Q: The target is a LysM domain-containing protein from Bacillaceae: MKKWLLVCIAVLVGYIAYRDLTTGTLPASSEPLIAEEGISSPTYKTVKIKAGDTLLSIAEREQQGPLPVPIETLIRDFEKLNPGTKATALQIGKVYKIPTYKK

The starting antibody Fv, numbered sequentially along each chain, is: VH: QVQLVQSGPEVKKPGTSMKISCKASGFDFSEGSIQWVRQARGQRLEWIGWINPEDGETNYAQKFQERVTITRDMSTSTAYMELSSLRSEDTAVYYCAAYVGYFNVAAYWGQGTLVTVSS VL: DIQMTQSPSSLSASVGDRVTITCRASQSIYGFLNWYQQKPGRAPKLLIYAADNLESGVPSRFSGSGSGTDFTLTISSLQPEDFATYYCQQNLIPPQTFGQGTKLEIK

The predicted pose of the binder on its target:
């Protein structure tokens, strides 16, 4: 129902206004991009890993362009999408979720 | 057992081309990737490029971009590296290496192929 | 291209010594760093991948550490078969460049 939508909006507006106080720098920083809009289903593509390439080059290929985020963010997001996996020690032939970013 | 066997030594004149083969066995060739590296006497290892055998995708170091071609033949599980317009500075041992098991890890190496470029 | 600088260029040591070889990258490579051993006339042999992971079949006296730009290969008790040249390699961004090598010799 529309009432629940209004309640959710009011809560979000209150939260955002509280964060905008002079004590909170607006985190226009990478962490809460509106693309995350809270619950973040981070955008990704499922990719079978091939040897010889780098995580960065795979991510840029799936992004179809340069990444709009630092590689540290790519590594962190990759490991979040693939629990128990280190970005530096992936297995060739396995399928992983590769982050993609809008920009 | 993973094995990479390279073609034998070559002696070439400047201005010609050379082509080295690297036959792979002991793993699914479509799941590995082959890199090529060279080493002149007393020099560091120098990365040339790589190929993904499944789709033939390549990446070359800029230094070699205009002269190198890396290919593969899936029916024989063999990678090839051709270097054109040879110079005396291209005299080196050329290695192929396979990335098998872990991402970006060249765990298996061919025996090396000496290419000598002299007039 | 990412430049890889090893130190020292050569090193003399005795059997049983603890040996440390360093590798510095010209920019952060996080943990995308491999170590290789090469003996004369032989192909390189992978020792360490992803900065600190020991390759299968490599003796436990070898270890790797570091992240970012500074990395270390350590041999805890040198054996006669360890006299060789050691190379680091970054594998974050092509070209996947190597260090200039560290030659380890018998003292």
């Amino acid at each position: 129902m529309k009432k629940w939508l209004l309640v959710c909006i009011a809560v979000l507006v209150g939260y955002i206004a509280y964060r905008d106080l002079t004590t909170g720098t607006l985190p226009a920083s990478s962490e809460p991009l509106i693309a995350e809009e809270g619950i973040s289903s981070p955008t990704y593509k499922t990719v079978k890993i091939k040897a010889g390439d780098t995580l960065l080059s795979i991510a840029e290929r799936e992004q179809q362009g340069p990444l709009p985020v630092p590689i540290e963010t790519l590594i962190r997001d990759f490991e979040k999408l693939n629990p128990g996996t280190k970005a530096t020690a992936l297995q060739i032939g396995k399928v992983y979720k590769i982050p993609t970013y809008k920009k | 057992q993973v094995q990479l066997v390279q073609s034998g030594p070559e002696v070439k004149k400047p201005g010609t081309s050379m082509k080295i083969s690297c036959k792979a066995s002991g793993f699914d060739f479509s799941e590995g990737s082959i890199q090529w590296v060279r080493q002149a006497r007393g020099q560091r290892l120098e990365w040339i490029g790589w190929i993904n055998p499944e789709d033939g995708e390549t990446n070359y170091a800029q230094k070699f971009q205009e002269r190198v071609t890396i290919t593969r033949d899936m029916s024989t599980s063999t990678a090839y590296m051709e270097l054109s317009s040879l110079r005396s500075e291209d005299t080196a041992v050329y290695y192929c290496a396979a990335y098998v098991g872990y991402f970006n890890v060249a765990a298996y190496w061919g025996q090396g192929t000496l290419v000598t470029v002299s007039s | 291209d990412i430049q890889m600088t090893q130190s020292p260029s050569s090193l003399s040591a005795s059997v049983g010594d603890r040996v440390t070889i360093t590798c510095r990258a010209s920019q952060s490579i996080y943990g995308f760093l491999n170590w290789y051993q090469q003996k004369p006339g032989r192909a390189p042999k992978l020792l360490i991948y992803a900065a600190d992971n020991l390759e299968s079949g490599v003796p436990s006296r070898f270890s790797g550490s570091g992240s970012g730009t500074d990395f270390t290969l350590t041999i805890s008790s040198l054996q006669p078969e360890d006299f060789a040249t050691y190379y680091c390699q970054q594998n974050l961004i092509p070209p996947q460049t190597f260090g200039q090598g560290t030659k380890l010799e018998i003292k």

A: Every structure and effect on binding here is computed rather than measured.

Q: The first design is VL N91->A, in CDR-L3. The start has no reliable placement on the target, so its contacts are unknown. What outcome would you anticipate?

A: Essentially no change in predicted binding. The antibody still finds no definite site, and the start remains the reference, the best design so far, on which each edit is made.

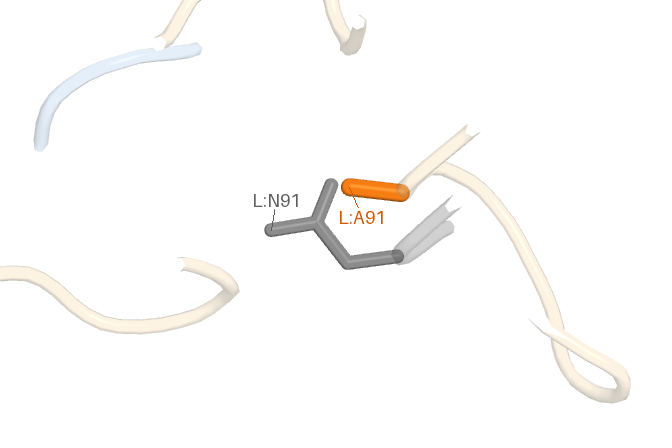
VL N91->A, with the old side chain gray and the new one orange; target residues, blue in close-ups, are too distant to appear. Throughout, dashed lines are the polar contacts of just the one model drawn; the text counts only contacts that most of the models share.

Q: VH V100, in CDR-H3, likewise has no known contacts. Is binding better after VH V100->P, or not?

A: No, it's predicted to be worse, so valine stays. Neither version docks convincingly, which leaves no contacts to explain the decline.

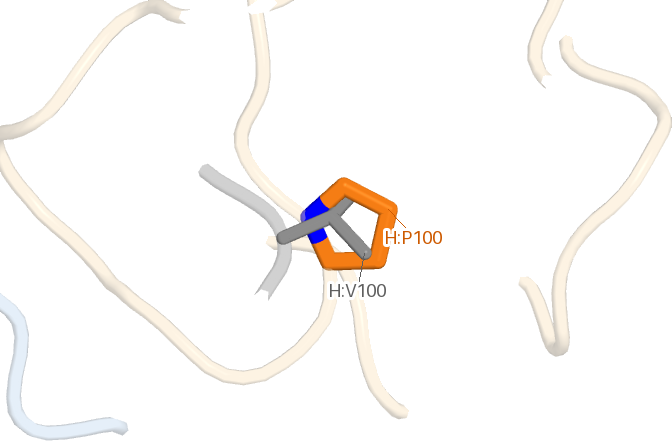
VH V100->P, with the old binder laid onto the new pose and no target residue near enough to draw.

Q: VL P94, in CDR-L3, has no assignable partner either. Say whether VL P94->R hurts or helps.

A: It helps predicted binding greatly, and this design becomes the reference. The antibody now has a defined position, with the arginine hydrogen-bonding to the backbone of target G52 and forming a salt bridge with target D53. Its long, positive side chain probably anchors this loop in a way that proline, with no hydrogen to donate, cannot.

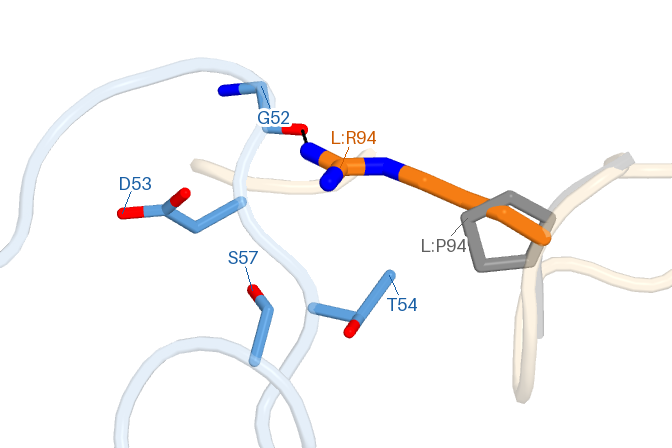
VL P94->R beside target G52, D53, T54 and S57, with the old binder laid onto the new pose.

Q: VH D55, in CDR-H2, forms a salt bridge with target K50. What would you expect VH D55->Y to do to binding strength, if anything?

A: Probably nothing, by the prediction, so the edit is dropped. Tyrosine rests against target K50 instead. Either that packing makes up for the charge pair, or the pair contributes little.

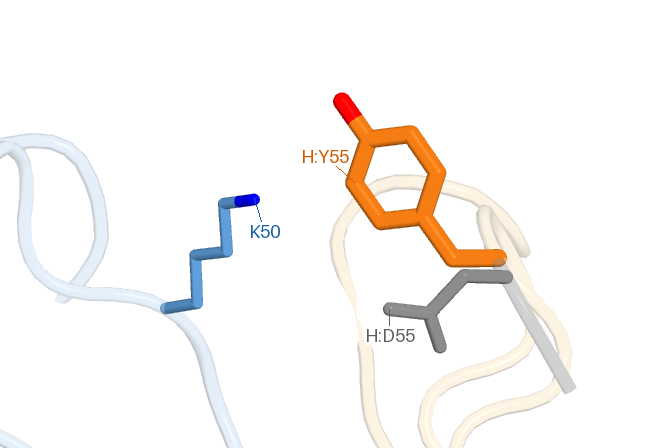
VH D55->Y beside target K50.

Q: VH S33, in CDR-H1, sits against target A51. Would VH S33->A make a stronger or a weaker candidate?

A: Stronger, the model suggests, and it becomes the reference. Alanine meets the same target A51, so no new partner explains the gain. A methyl group may simply suit that nonpolar neighbor better than a hydroxyl, which is costly to shield from water.

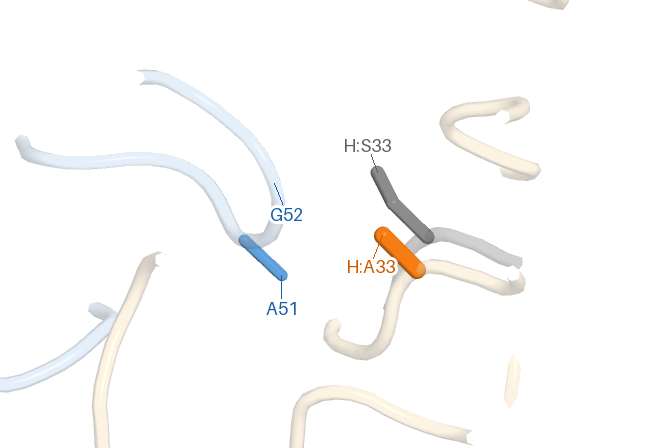
VH S33->A beside target A51 and G52.

Q: VL I93, in CDR-L3, only grazes target L56 and I71. What would you anticipate from VL I93->Y?

A: A decline in predicted binding, so isoleucine stays. Tyrosine makes fuller contact with both residues, and VL F32 gains contact with target L55. These additions don't explain the result, but they show that more contact need not mean a better design.

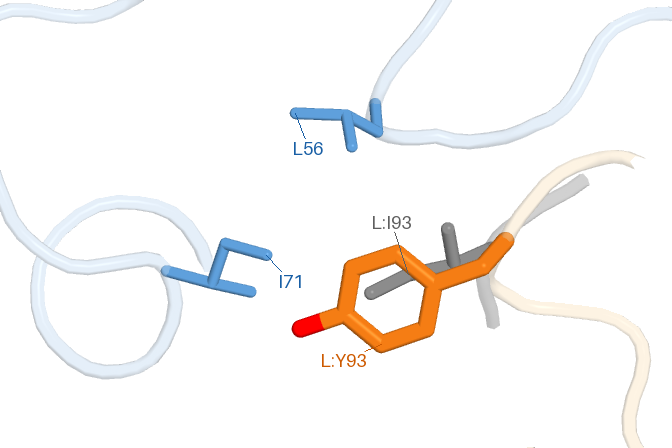
VL I93->Y beside target L56 and I71.

Q: In the current reference, VL R94 hydrogen-bonds to the backbone of target G52. Is binding better after VL R94->L?

A: No, it's modelled as worse, and arginine is kept. Leucine just brushes target T54, and the antibody shifts. VH N52 gains a hydrogen bond to the backbone of target A51, and VL D52 a salt bridge with target K86, but VH F103 loses its backbone bond to target G52. Both bonds to that glycine are gone, which suggests that holding it matters more than the replacements do.

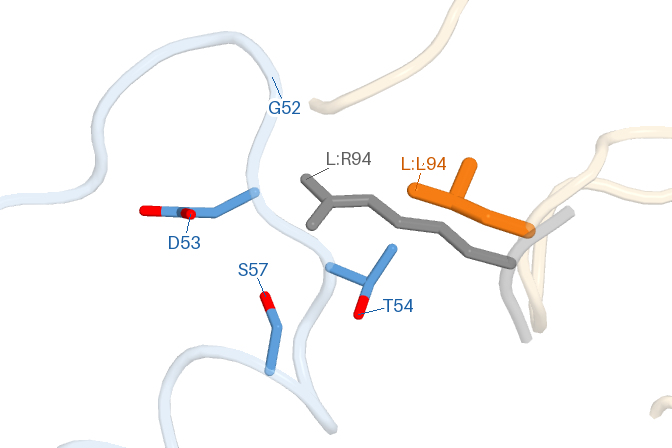
VL R94->L beside target G52, D53, T54 and S57.

Q: VL L92, in CDR-L3, lies against target I71. Does VL L92->T hurt or help?

A: It hurts predicted binding and is discarded. Threonine makes only glancing contact with target T54, L56 and I71. Being shorter and more polar, it probably covers the helix's hydrophobic isoleucine less well.

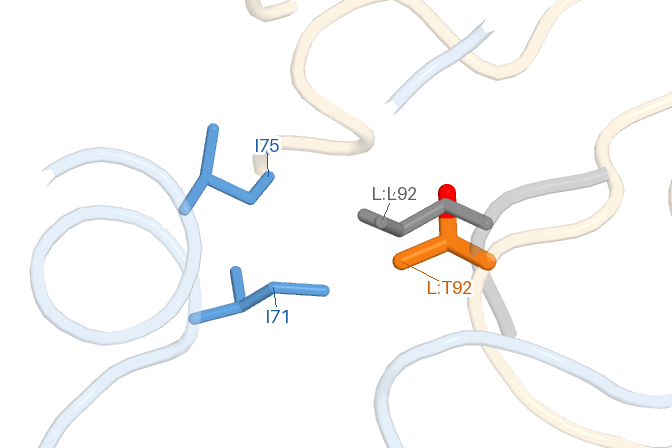
VL L92->T beside target I71 and I75.

Q: VL F32, in CDR-L1, presses against target I75, A87 and T88. What would you expect VL F32->S to do to binding?

A: Weaken it greatly, according to the prediction, so phenylalanine stays. Serine keeps just a faint contact with target T88. The ring likely fills the space between the target's helix and the neighboring loop, which a small polar group cannot span.

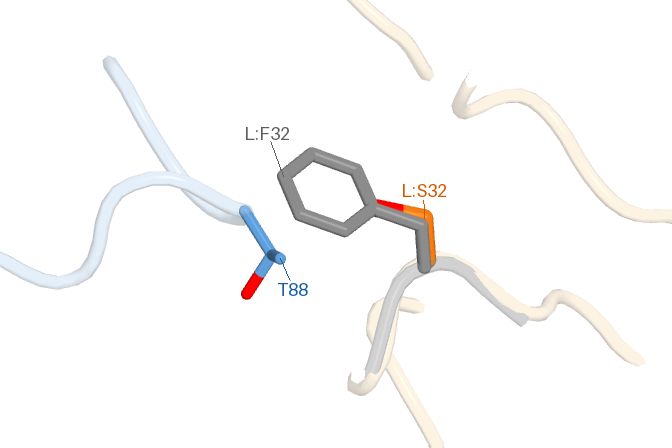
VL F32->S beside target T88, with the old binder laid onto the new pose.

Q: VH N52, in CDR-H2, lightly touches target K50 and A51. Would VH N52->L be a stronger or a weaker candidate?

A: Neither; it's predicted to be equivalent, and the reference stands. Leucine touches the same pair just as lightly. VH D55 loses its salt bridge with target K50, another hint that this pairing is dispensable.

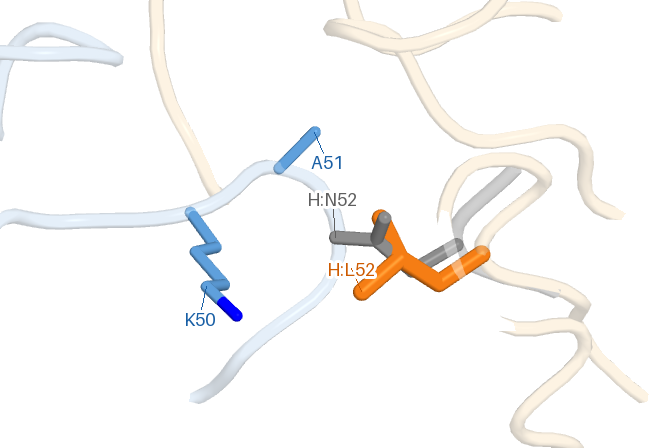
VH N52->L beside target K50 and A51.

Q: VH F103, in CDR-H3, nestles among target I49, D53, T54, L55, I58 and L90, with backbone-to-backbone hydrogen bonds to target G52 and L90. What outcome would you anticipate for VH F103->V?

A: A decline in computed binding, so the edit is dropped. Valine retains the packing with target I49 and L90 and the bond to L90, but loses the rest. It seems too small for this largely hydrophobic pocket, where the ring may also position the backbone to meet target G52.

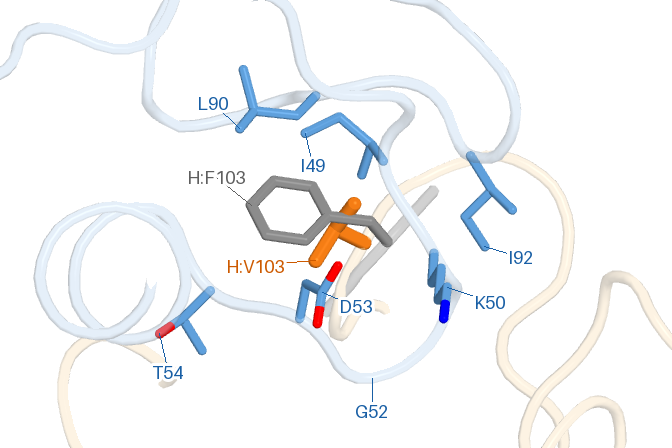
VH F103->V among target I49, K50, G52, D53, T54, L90 and I92.

Q: VL A50, in CDR-L2, rests on target T88. Is binding better after VL A50->L, or not?

A: No, it's predicted to be far worse, and alanine stays. The antibody can no longer be placed reliably. The likely cause is crowding, with too little room for leucine where a methyl group already reaches the target.

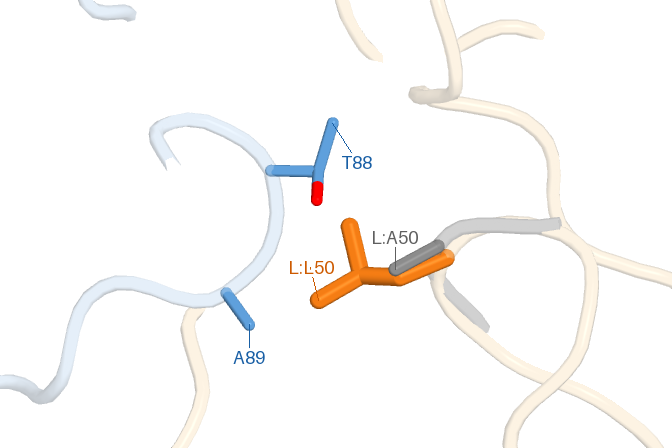
VL A50->L beside target T88 and A89, with the variant laid onto the earlier design's pose.

Q: VL Y30, in CDR-L1, lies across target I71, E72 and I75. Say whether VL Y30->G hurts or helps.

A: It hurts badly in the prediction, so tyrosine is kept. Glycine scarcely reaches target I75, and VH G101 loses its backbone bond to target I92. VL S28 gains a hydrogen bond to target E72, the VL L92 backbone gains one to target T54, and VL F32 meets target L55. Apparently these cannot replace a broad aromatic face on the helix.

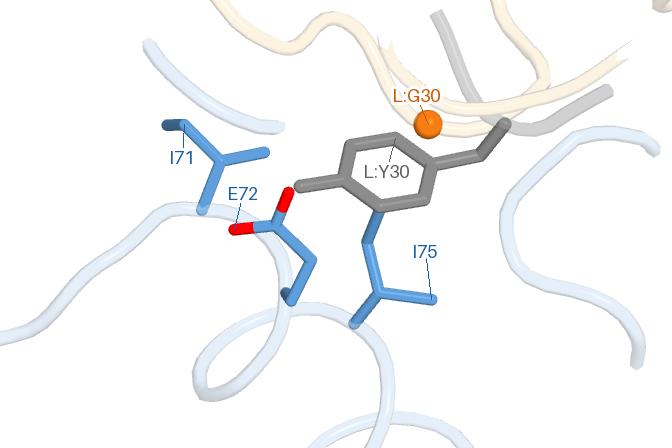
VL Y30->G beside target I71, E72 and I75.

Q: VH W50, in CDR-H2, leans on target G52. What, if anything, would you expect VH W50->R to do to binding?

A: Strengthen it, as modelled, and this design becomes the reference. Arginine forms a salt bridge with target D53. VH E54 also pairs with target K50, and framework residue VL Y49 settles against target A89. Matching the aspartate's charge probably suits this loop better than tryptophan's bulk, though the other new contacts may contribute.

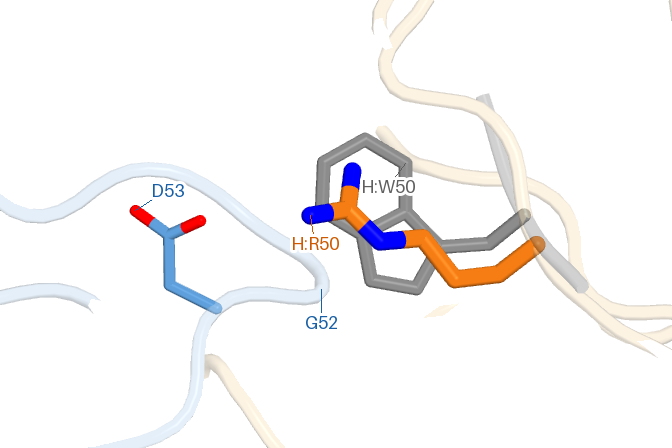
VH W50->R beside target G52 and D53.

Q: VH G101, in CDR-H3, makes a backbone-to-backbone hydrogen bond with target I92. Would VH G101->K be stronger or weaker?

A: Neither; predicted binding is about the same, so glycine stays. Lysine preserves the bond and adds no contact. The position presumably tolerates the larger side chain because the main chain does the work.

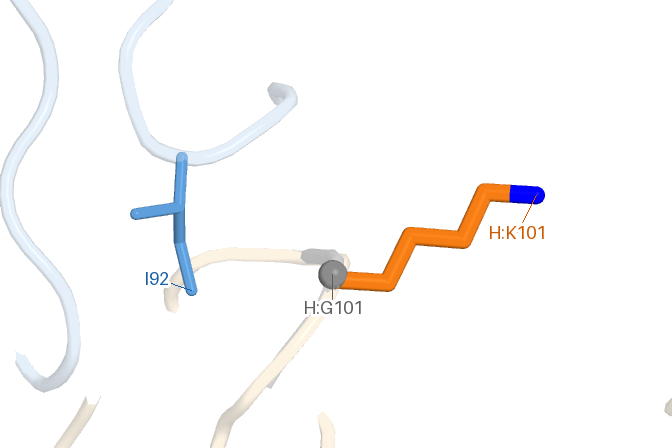
VH G101->K beside target I92.

Q: VL G31, in CDR-L1, just skims target T88. What would you anticipate from VL G31->Y?

A: A large decline in predicted binding, leaving the reference unchanged. Tyrosine contacts target E79, K86 and T88, and hydrogen-bonds to target E79 and the backbone of target A87. However, VL Y30 loses target I71, VL Y49 loses target A89, and VH E54 loses its salt bridge with target K50. Making room for the ring probably disturbs the fit elsewhere.

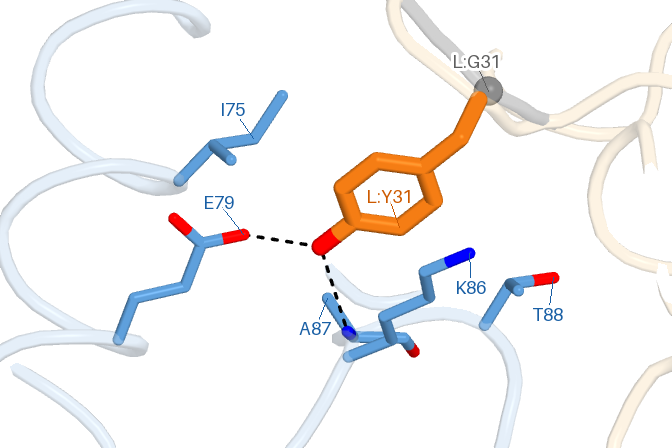
VL G31->Y beside target I75, E79, K86, A87 and T88.

Q: Which design is best overall?

A: The one combining VH S33->A/W50->R with VL P94->R. It has a confidently modelled interface and is predicted to bind far better than the start. Its sequence is: VH: QVQLVQSGPEVKKPGTSMKISCKASGFDFSEGAIQWVRQARGQRLEWIGRINPEDGETNYAQKFQERVTITRDMSTSTAYMELSSLRSEDTAVYYCAAYVGYFNVAAYWGQGTLVTVSS VL: DIQMTQSPSSLSASVGDRVTITCRASQSIYGFLNWYQQKPGRAPKLLIYAADNLESGVPSRFSGSGSGTDFTLTISSLQPEDFATYYCQQNLIRPQTFGQGTKLEIK

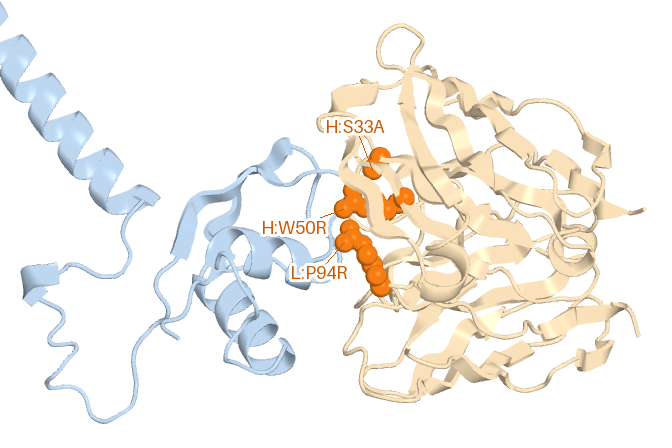
The whole final complex, with the target pale blue, the binder pale orange and the side chains that differ from the start as orange spheres.

Q: What does this target want from a binder?

A: At the target loop from A51 to T54, the predictions favor arginine at VL 94 to hydrogen-bond with the backbone of target G52, arginine at VH 50 to pair with target D53, and a small nonpolar residue at VH 33 against target A51. VH E57 remains near the like-charged target D53, but no edit tests whether that matters.

They also favor large hydrophobic side chains on the target's nonpolar surfaces: VH F103 in the pocket around target I49, I58 and L90, and VL Y30, F32 and L92 along the helix bearing target I71 and I75. CDR-H3 adds backbone bonds to target G52, L90 and I92, while VH 52, 55 and 101 each tolerate the replacement tried.

The predictions disfavor shrinking those hydrophobic anchors, swapping VL R94 for leucine, or putting tyrosine at VL 93. They strongly disfavor bulk at VL A50 and VL G31, which face target T88 and appear to need small residues, even when a larger one offers extra contacts.